# Mutating a nanobody against a DUF2087 protein

The starting design was a nanobody modelled against the strands, helix end and nearby loops of a DUF2087 domain-containing protein from Actinomycetota. Every structure here was predicted, and every binding outcome was inferred from those predictions without measurement.

Target: MSEERVLRAFLTDDGRLHTIPAKHAKLLVVLDHLAQRFEPGERYPEAEVNAVLQEFHPDHAALRRYLVENGFLTREDAVYWRSGGTVEV

Starting nanobody: DVQLVESGGGLVQPGGSLRLSCAASGFTFPPVNMGWFRQAPGKEREFIGAINLGGGQTFYAVSEKGRFTISRDNSKNTLYLQMNSLRPEDTAVYYCAAQGLLEGSDDYRLYWGQGTLVTVSS

Numbering runs sequentially along each chain, with no antibody scheme. All three binding loops took part: Asn33 in CDR1 and Gln99 in CDR3 made hydrogen bonds around target Thr74, while Phe59 in CDR2 lay against target loops. From the framework, Phe37 rested on target Trp81, Phe47 on target Ser83 and Trp112 on target Glu76.

1. Gln99Asp changed a CDR3 residue that hydrogen-bonded to the backbone of target Val68, Leu73 and Arg75. It was predicted to weaken binding greatly. No reliable pose emerged, perhaps because aspartate is shorter and cannot donate hydrogen bonds.

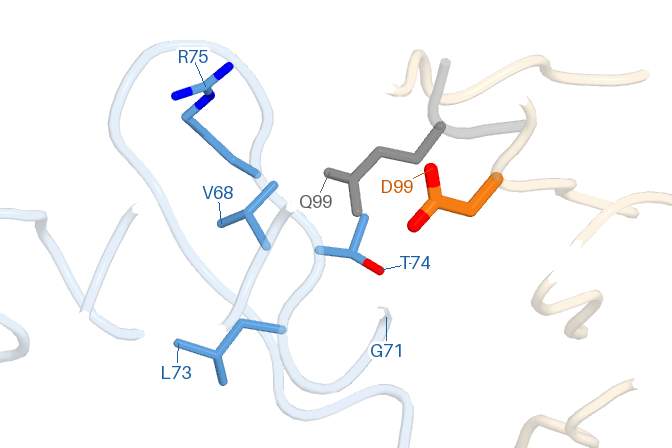
Gln99Asp near target Val68, Leu73 and Arg75, with the old side chain gray, the new one orange and target residues blue. Only one of the repeated predictions is pictured each time, with dashes for its possible hydrogen bonds; only those that persist from model to model count as bonds in the text.

2. Phe59Tyr added a hydroxyl to the CDR2 ring lying against target Pro40, Arg82, Ser83, Gly84 and Val87. The mutation was predicted to impair binding. The nanobody's placement became uncertain; this patch may accommodate a polar group poorly.

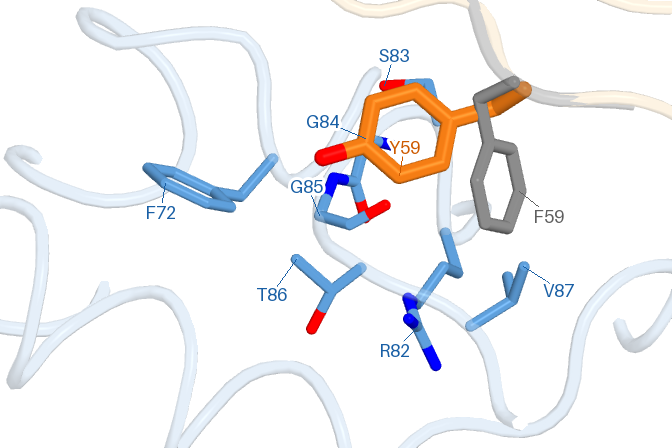
Phe59Tyr, overlaid on the earlier pose, near target Arg82 through Val87.

3. Leu110Tyr enlarged a CDR3 residue that touched target Thr74 and Glu76. Predicted binding weakened sharply. Without a dependable pose, one can only suggest that the ring was too bulky for leucine's place on the strand.

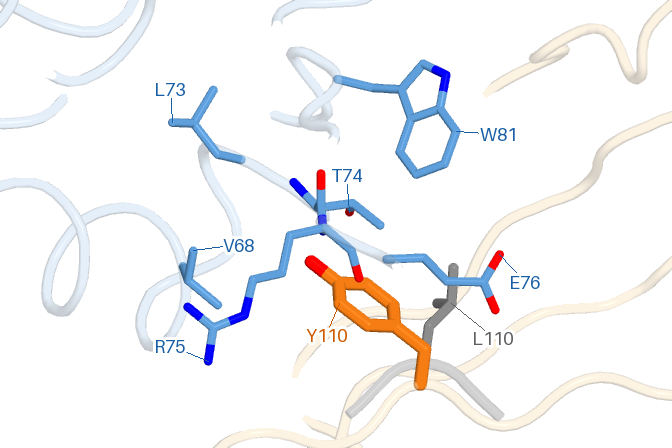
Leu110Tyr, overlaid on the earlier pose, near target Thr74, Arg75 and Glu76.

4. Val32Ile lengthened a CDR1 side chain resting on target Glu69. It was predicted to improve binding, and this design became the running best. Ile32 still met Glu69, possibly fitting more snugly with its extra carbon. Binder Gln99 gained a hydrogen bond to target Thr74 and lost its bond to the Val68 backbone, while binder Asn33 lost its bond to target Gly71.

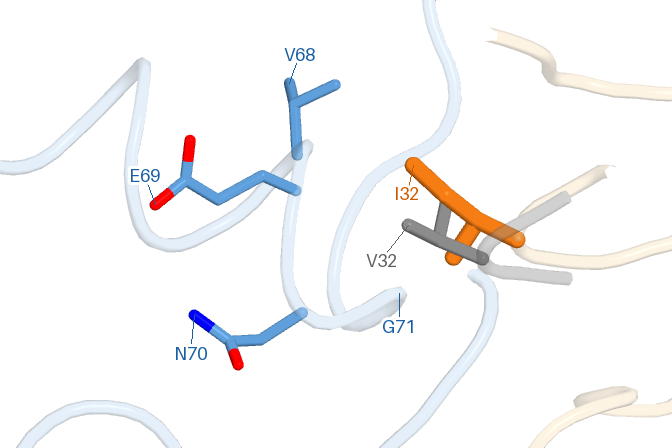
Val32Ile beside target Val68 through Gly71.

5. Gly55Asn added a side chain at a CDR2 position with no persistent target contact. It was predicted to strengthen binding greatly and joined Val32Ile in the running best. Asn55 made no lasting contact either, so the contacts do not explain the gain; an effect on loop shape is one possibility.

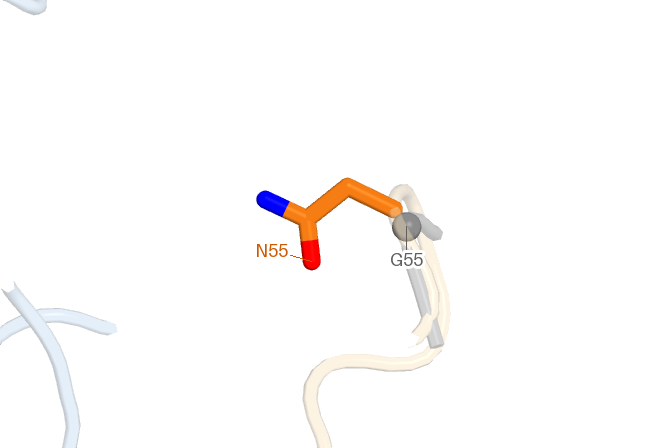
Gly55Asn, with no target residue near enough to draw.

6. Phe59Asp put a charge where the ring had covered target Pro40, Val87 and their neighbours. This was predicted to impair binding severely. No trustworthy pose remained, plausibly because a small carboxylate cannot replace a broad nonpolar surface, even near target Arg82.

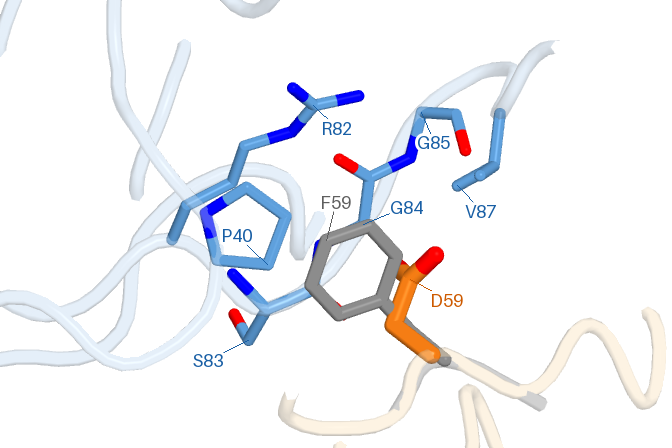
Phe59Asp, overlaid on the earlier pose, near target Pro40, Arg82 and Val87.

7. Asp106Gln neutralized a CDR3 residue that only grazed target Arg65. Predicted binding was essentially unchanged, and the mutation was not kept. Glutamine found no stable partner, suggesting that this position contributed little.

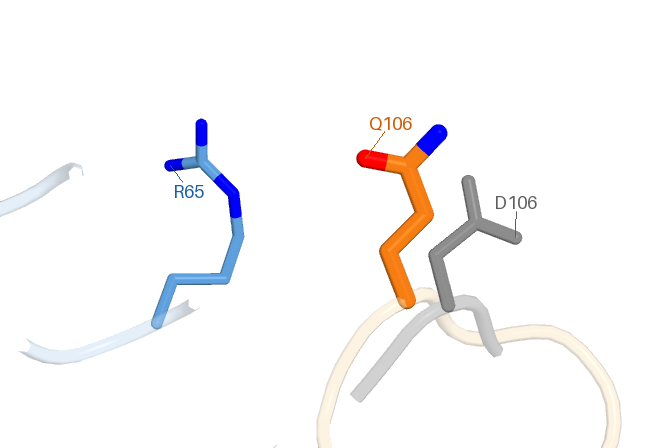
Asp106Gln near target Arg65.

8. Ile32Arg placed a positive charge where isoleucine leaned on target Glu69. It was predicted to weaken binding substantially. Arginine touched target Glu69 and Asn70 and bonded to the Glu69 backbone, but formed no salt bridge. Binder Gln99 switched a bond from target Thr74 back to Val68, and binder Asn52 lost its bond to Asn70, so the long side chain may have shifted the neighbouring loops.

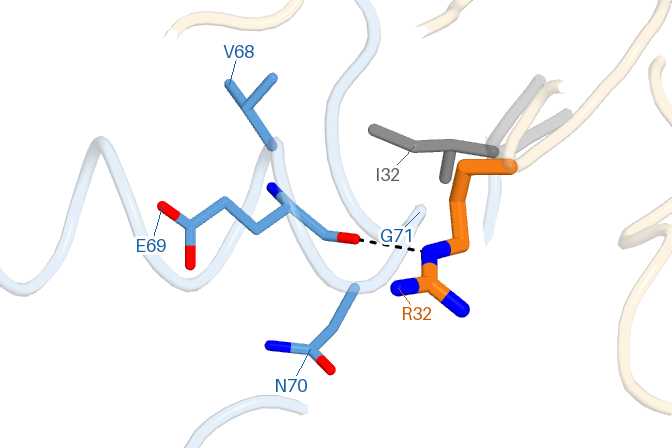
Ile32Arg beside target Glu69 and Asn70.

9. Tyr108His shrank a CDR3 ring that lay on target Glu69. The prediction showed little change in binding, so tyrosine stayed. Histidine rested on target Val68 instead, apparently an even trade.

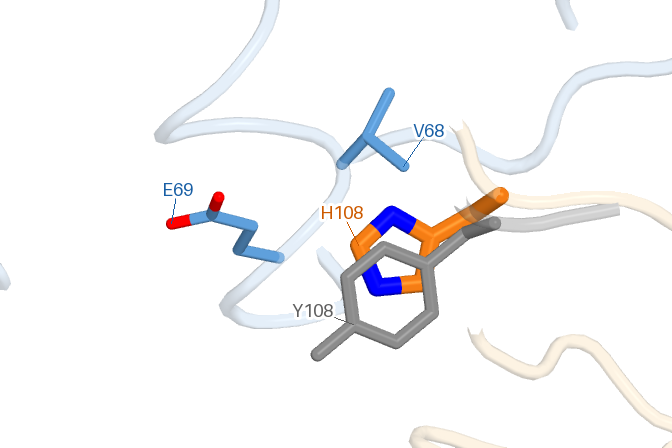
Tyr108His beside target Val68 and Glu69.

10. Ala50Gln extended a small CDR2 residue that just brushed target Ser83. The result was a large predicted weakening of binding. Glutamine pressed against Ser83 and bonded to its backbone, but binder Asn33, Asn52 and Gln99 lost bonds to target Ser83, Asn70 and Thr74, respectively. Crowding probably outweighed the contacts gained here and elsewhere.

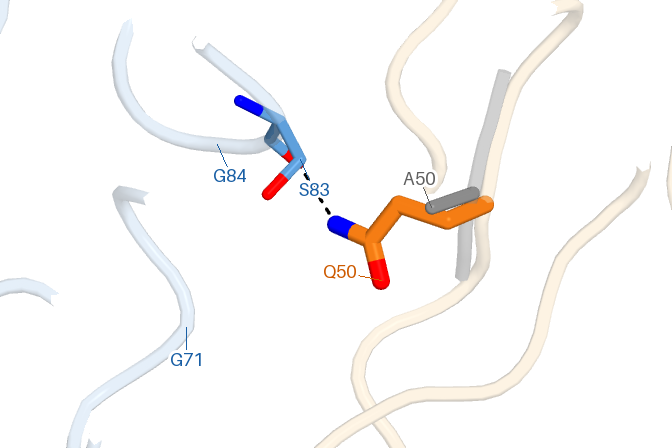
Ala50Gln near target Gly71, Ser83 and Gly84.

11. Phe59Ile swapped the ring on the target's Pro40 and Val87 patch for a branched side chain. It was predicted to impair binding. Isoleucine reached the same residues and binder Phe47 gained contacts, but binder Val62 left Pro40, and Asn33 and Asn52 lost hydrogen bonds to the target. The flat ring may seat the nanobody better.

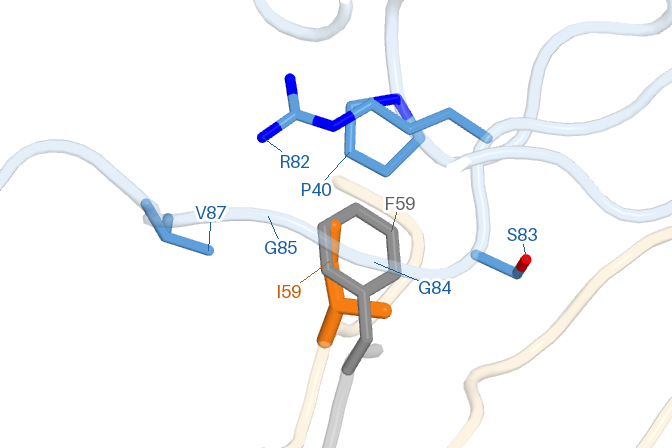
Phe59Ile against target Pro40, Arg82, Ser83 and Val87.

12. Gln99Asp was now made in the design carrying Ile32 and Asn55, where glutamine bonded to target Thr74 and the backbone of Leu73 and Arg75. Binding was predicted to weaken greatly. Aspartate kept only the Thr74 bond, consistent with its shorter reach and lack of a donor.

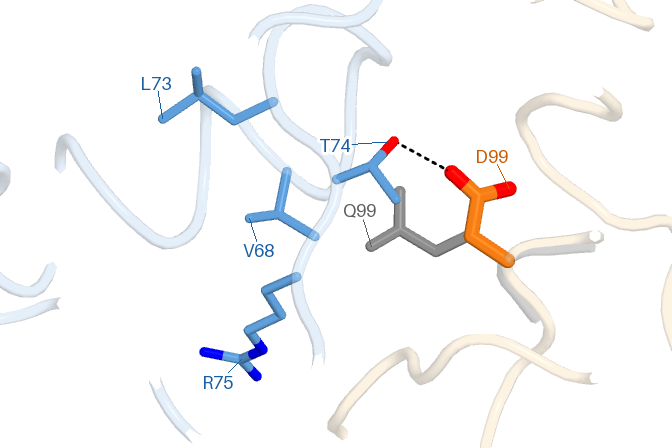
Gln99Asp beside target Leu73, Thr74 and Arg75.

13. Asp106Pro constrained the CDR3 backbone at the position skimming target Arg65. Predicted binding stayed about level, and the running best stood. Proline had no lasting contact, again suggesting a tolerant position at the rim.

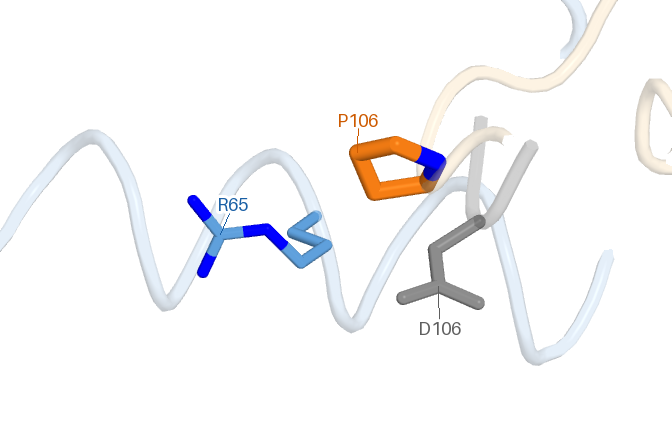
Asp106Pro near target Arg65.

14. Gln99Trp put a large ring in place of the amide bonded to target Leu73, Thr74 and Arg75. This was predicted to weaken binding. Tryptophan touched and bonded to Thr74, but the backbone bonds disappeared, as did binder Asn33's bonds and Ile32's contact with target Glu69. Its bulk probably displaced CDR1, with new contacts from binder Tyr108 to target Arg75 perhaps compensating in part.

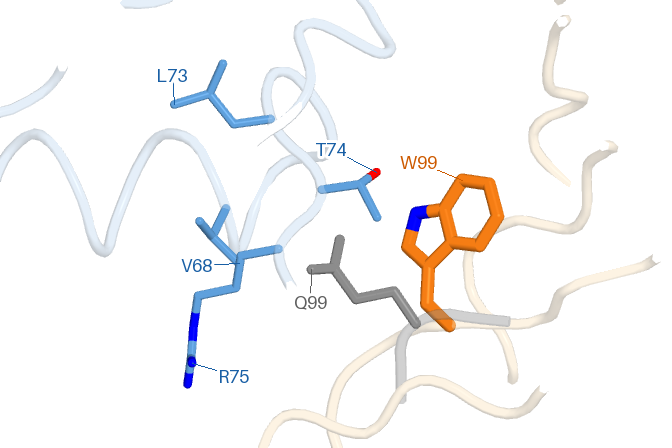
Gln99Trp beside target Leu73, Thr74 and Arg75.

15. Ile32Pro introduced a rigid residue at the CDR1 contact with target Glu69. It was predicted to impair binding heavily. Proline kept that contact and binder Asn33 regained target Gly71, but binder Gln99 lost its bond to target Thr74 and binder Leu110 left target Arg75. An altered loop backbone may have changed how the nanobody sat.

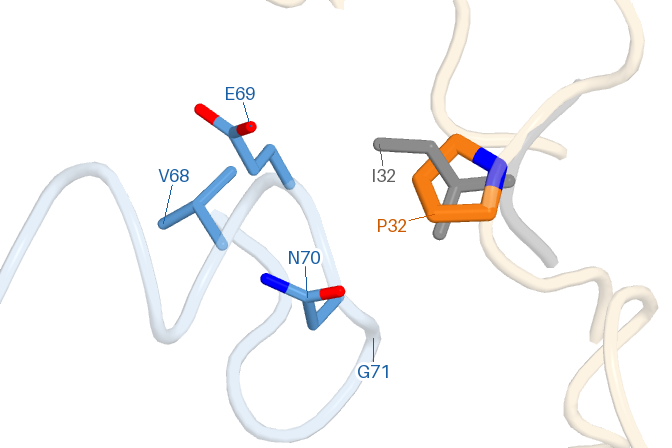
Ile32Pro beside target Val68 through Gly71.

16. Asn33Thr replaced the CDR1 amide that hydrogen-bonded to target Thr74 and Ser83. Weaker binding was predicted. Threonine only skimmed target Gly71 and Thr74, and binder Gln99 also lost its Thr74 bond. The new side chain was probably too short to bridge asparagine's partners.

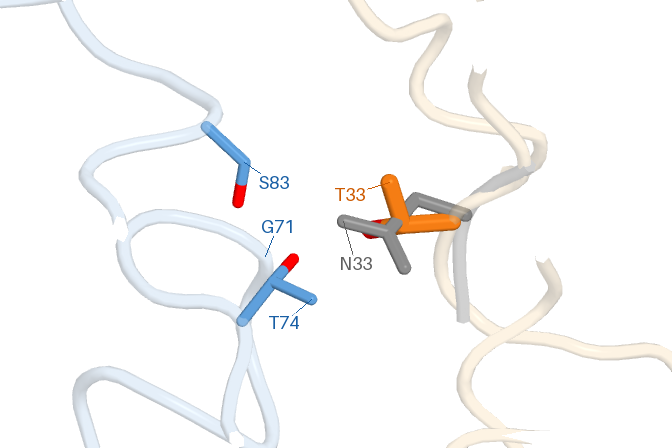
Asn33Thr near target Gly71, Thr74 and Ser83.

17. Leu110Glu put an acid where leucine lay along target Thr74, Arg75 and Glu76. The mutation was predicted to impair binding severely. The complex could not be modelled with confidence; lost nonpolar contact and repulsion from Glu76 are plausible causes.

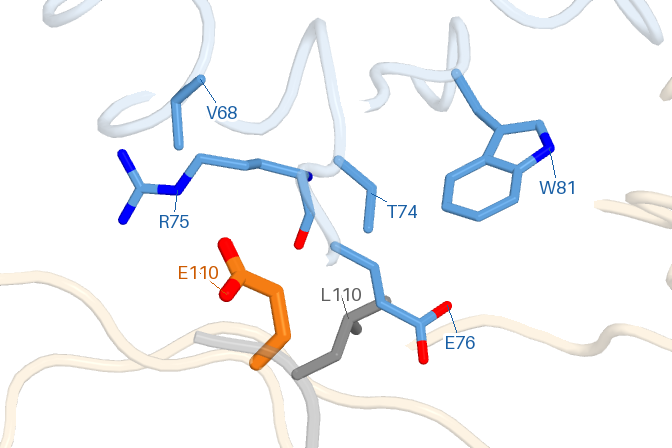
Leu110Glu near target Thr74, Arg75 and Glu76.

18. Gln99Glu exchanged the amide bonded to target Leu73, Thr74 and Arg75 for an acid of similar size. It was predicted to weaken binding greatly. Glutamate held Thr74 but lost the backbone bonds, and binder Asn33 and Asn52 lost their bonds too. Length alone therefore seemed insufficient without the neutral, hydrogen-donating amide.

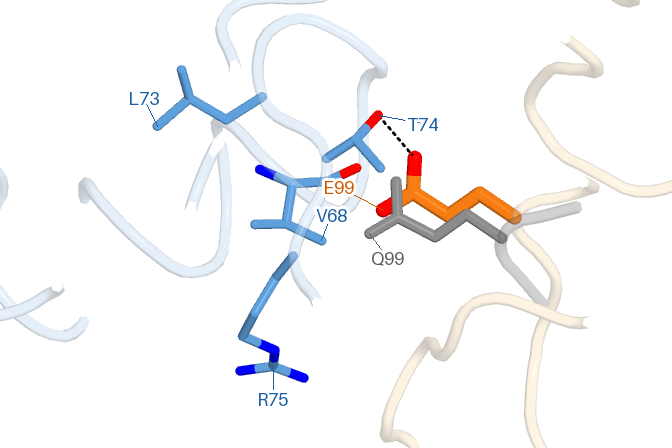
Gln99Glu beside target Leu73, Thr74 and Arg75.

The best design overall was Val32Ile+Gly55Asn, which had a confidently modelled interface and was predicted to bind far more strongly than the start.

Final nanobody: DVQLVESGGGLVQPGGSLRLSCAASGFTFPPINMGWFRQAPGKEREFIGAINLGNGQTFYAVSEKGRFTISRDNSKNTLYLQMNSLRPEDTAVYYCAAQGLLEGSDDYRLYWGQGTLVTVSS

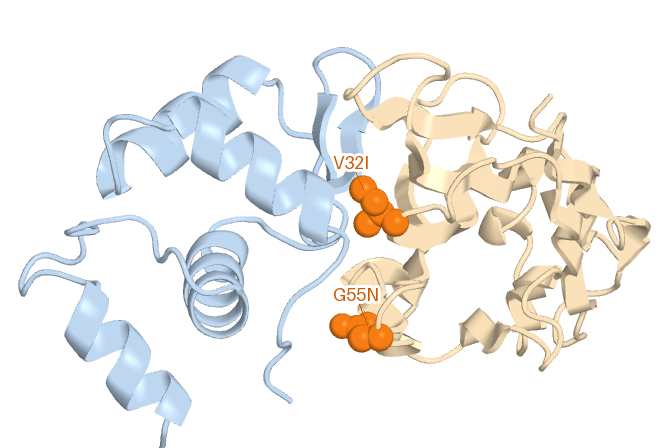
The final complex, with the target pale blue, the binder pale orange and the Val32Ile+Gly55Asn side chains as orange spheres.

Against this target, the predictions favor neutral amides at the centre of the interface: Gln99 for the target's Leu73 to Arg75 strand, and Asn33 for target Thr74 and Ser83. Around them they favor well-fitted nonpolar side chains, with Phe59 on the target's Pro40 and Val87 patch, Leu110 along the strand and Ile32 against target Glu69. They also favor a small residue at binder position 50 and, for reasons the contacts leave open, asparagine at 55. Binder positions 106 and 108 tolerated the mutations tried, and the framework contacts went untested. The predictions argue against acids at 59, 99 or 110, added bulk at those positions or at 50, isoleucine at 59, threonine at 33, and arginine or proline at 32.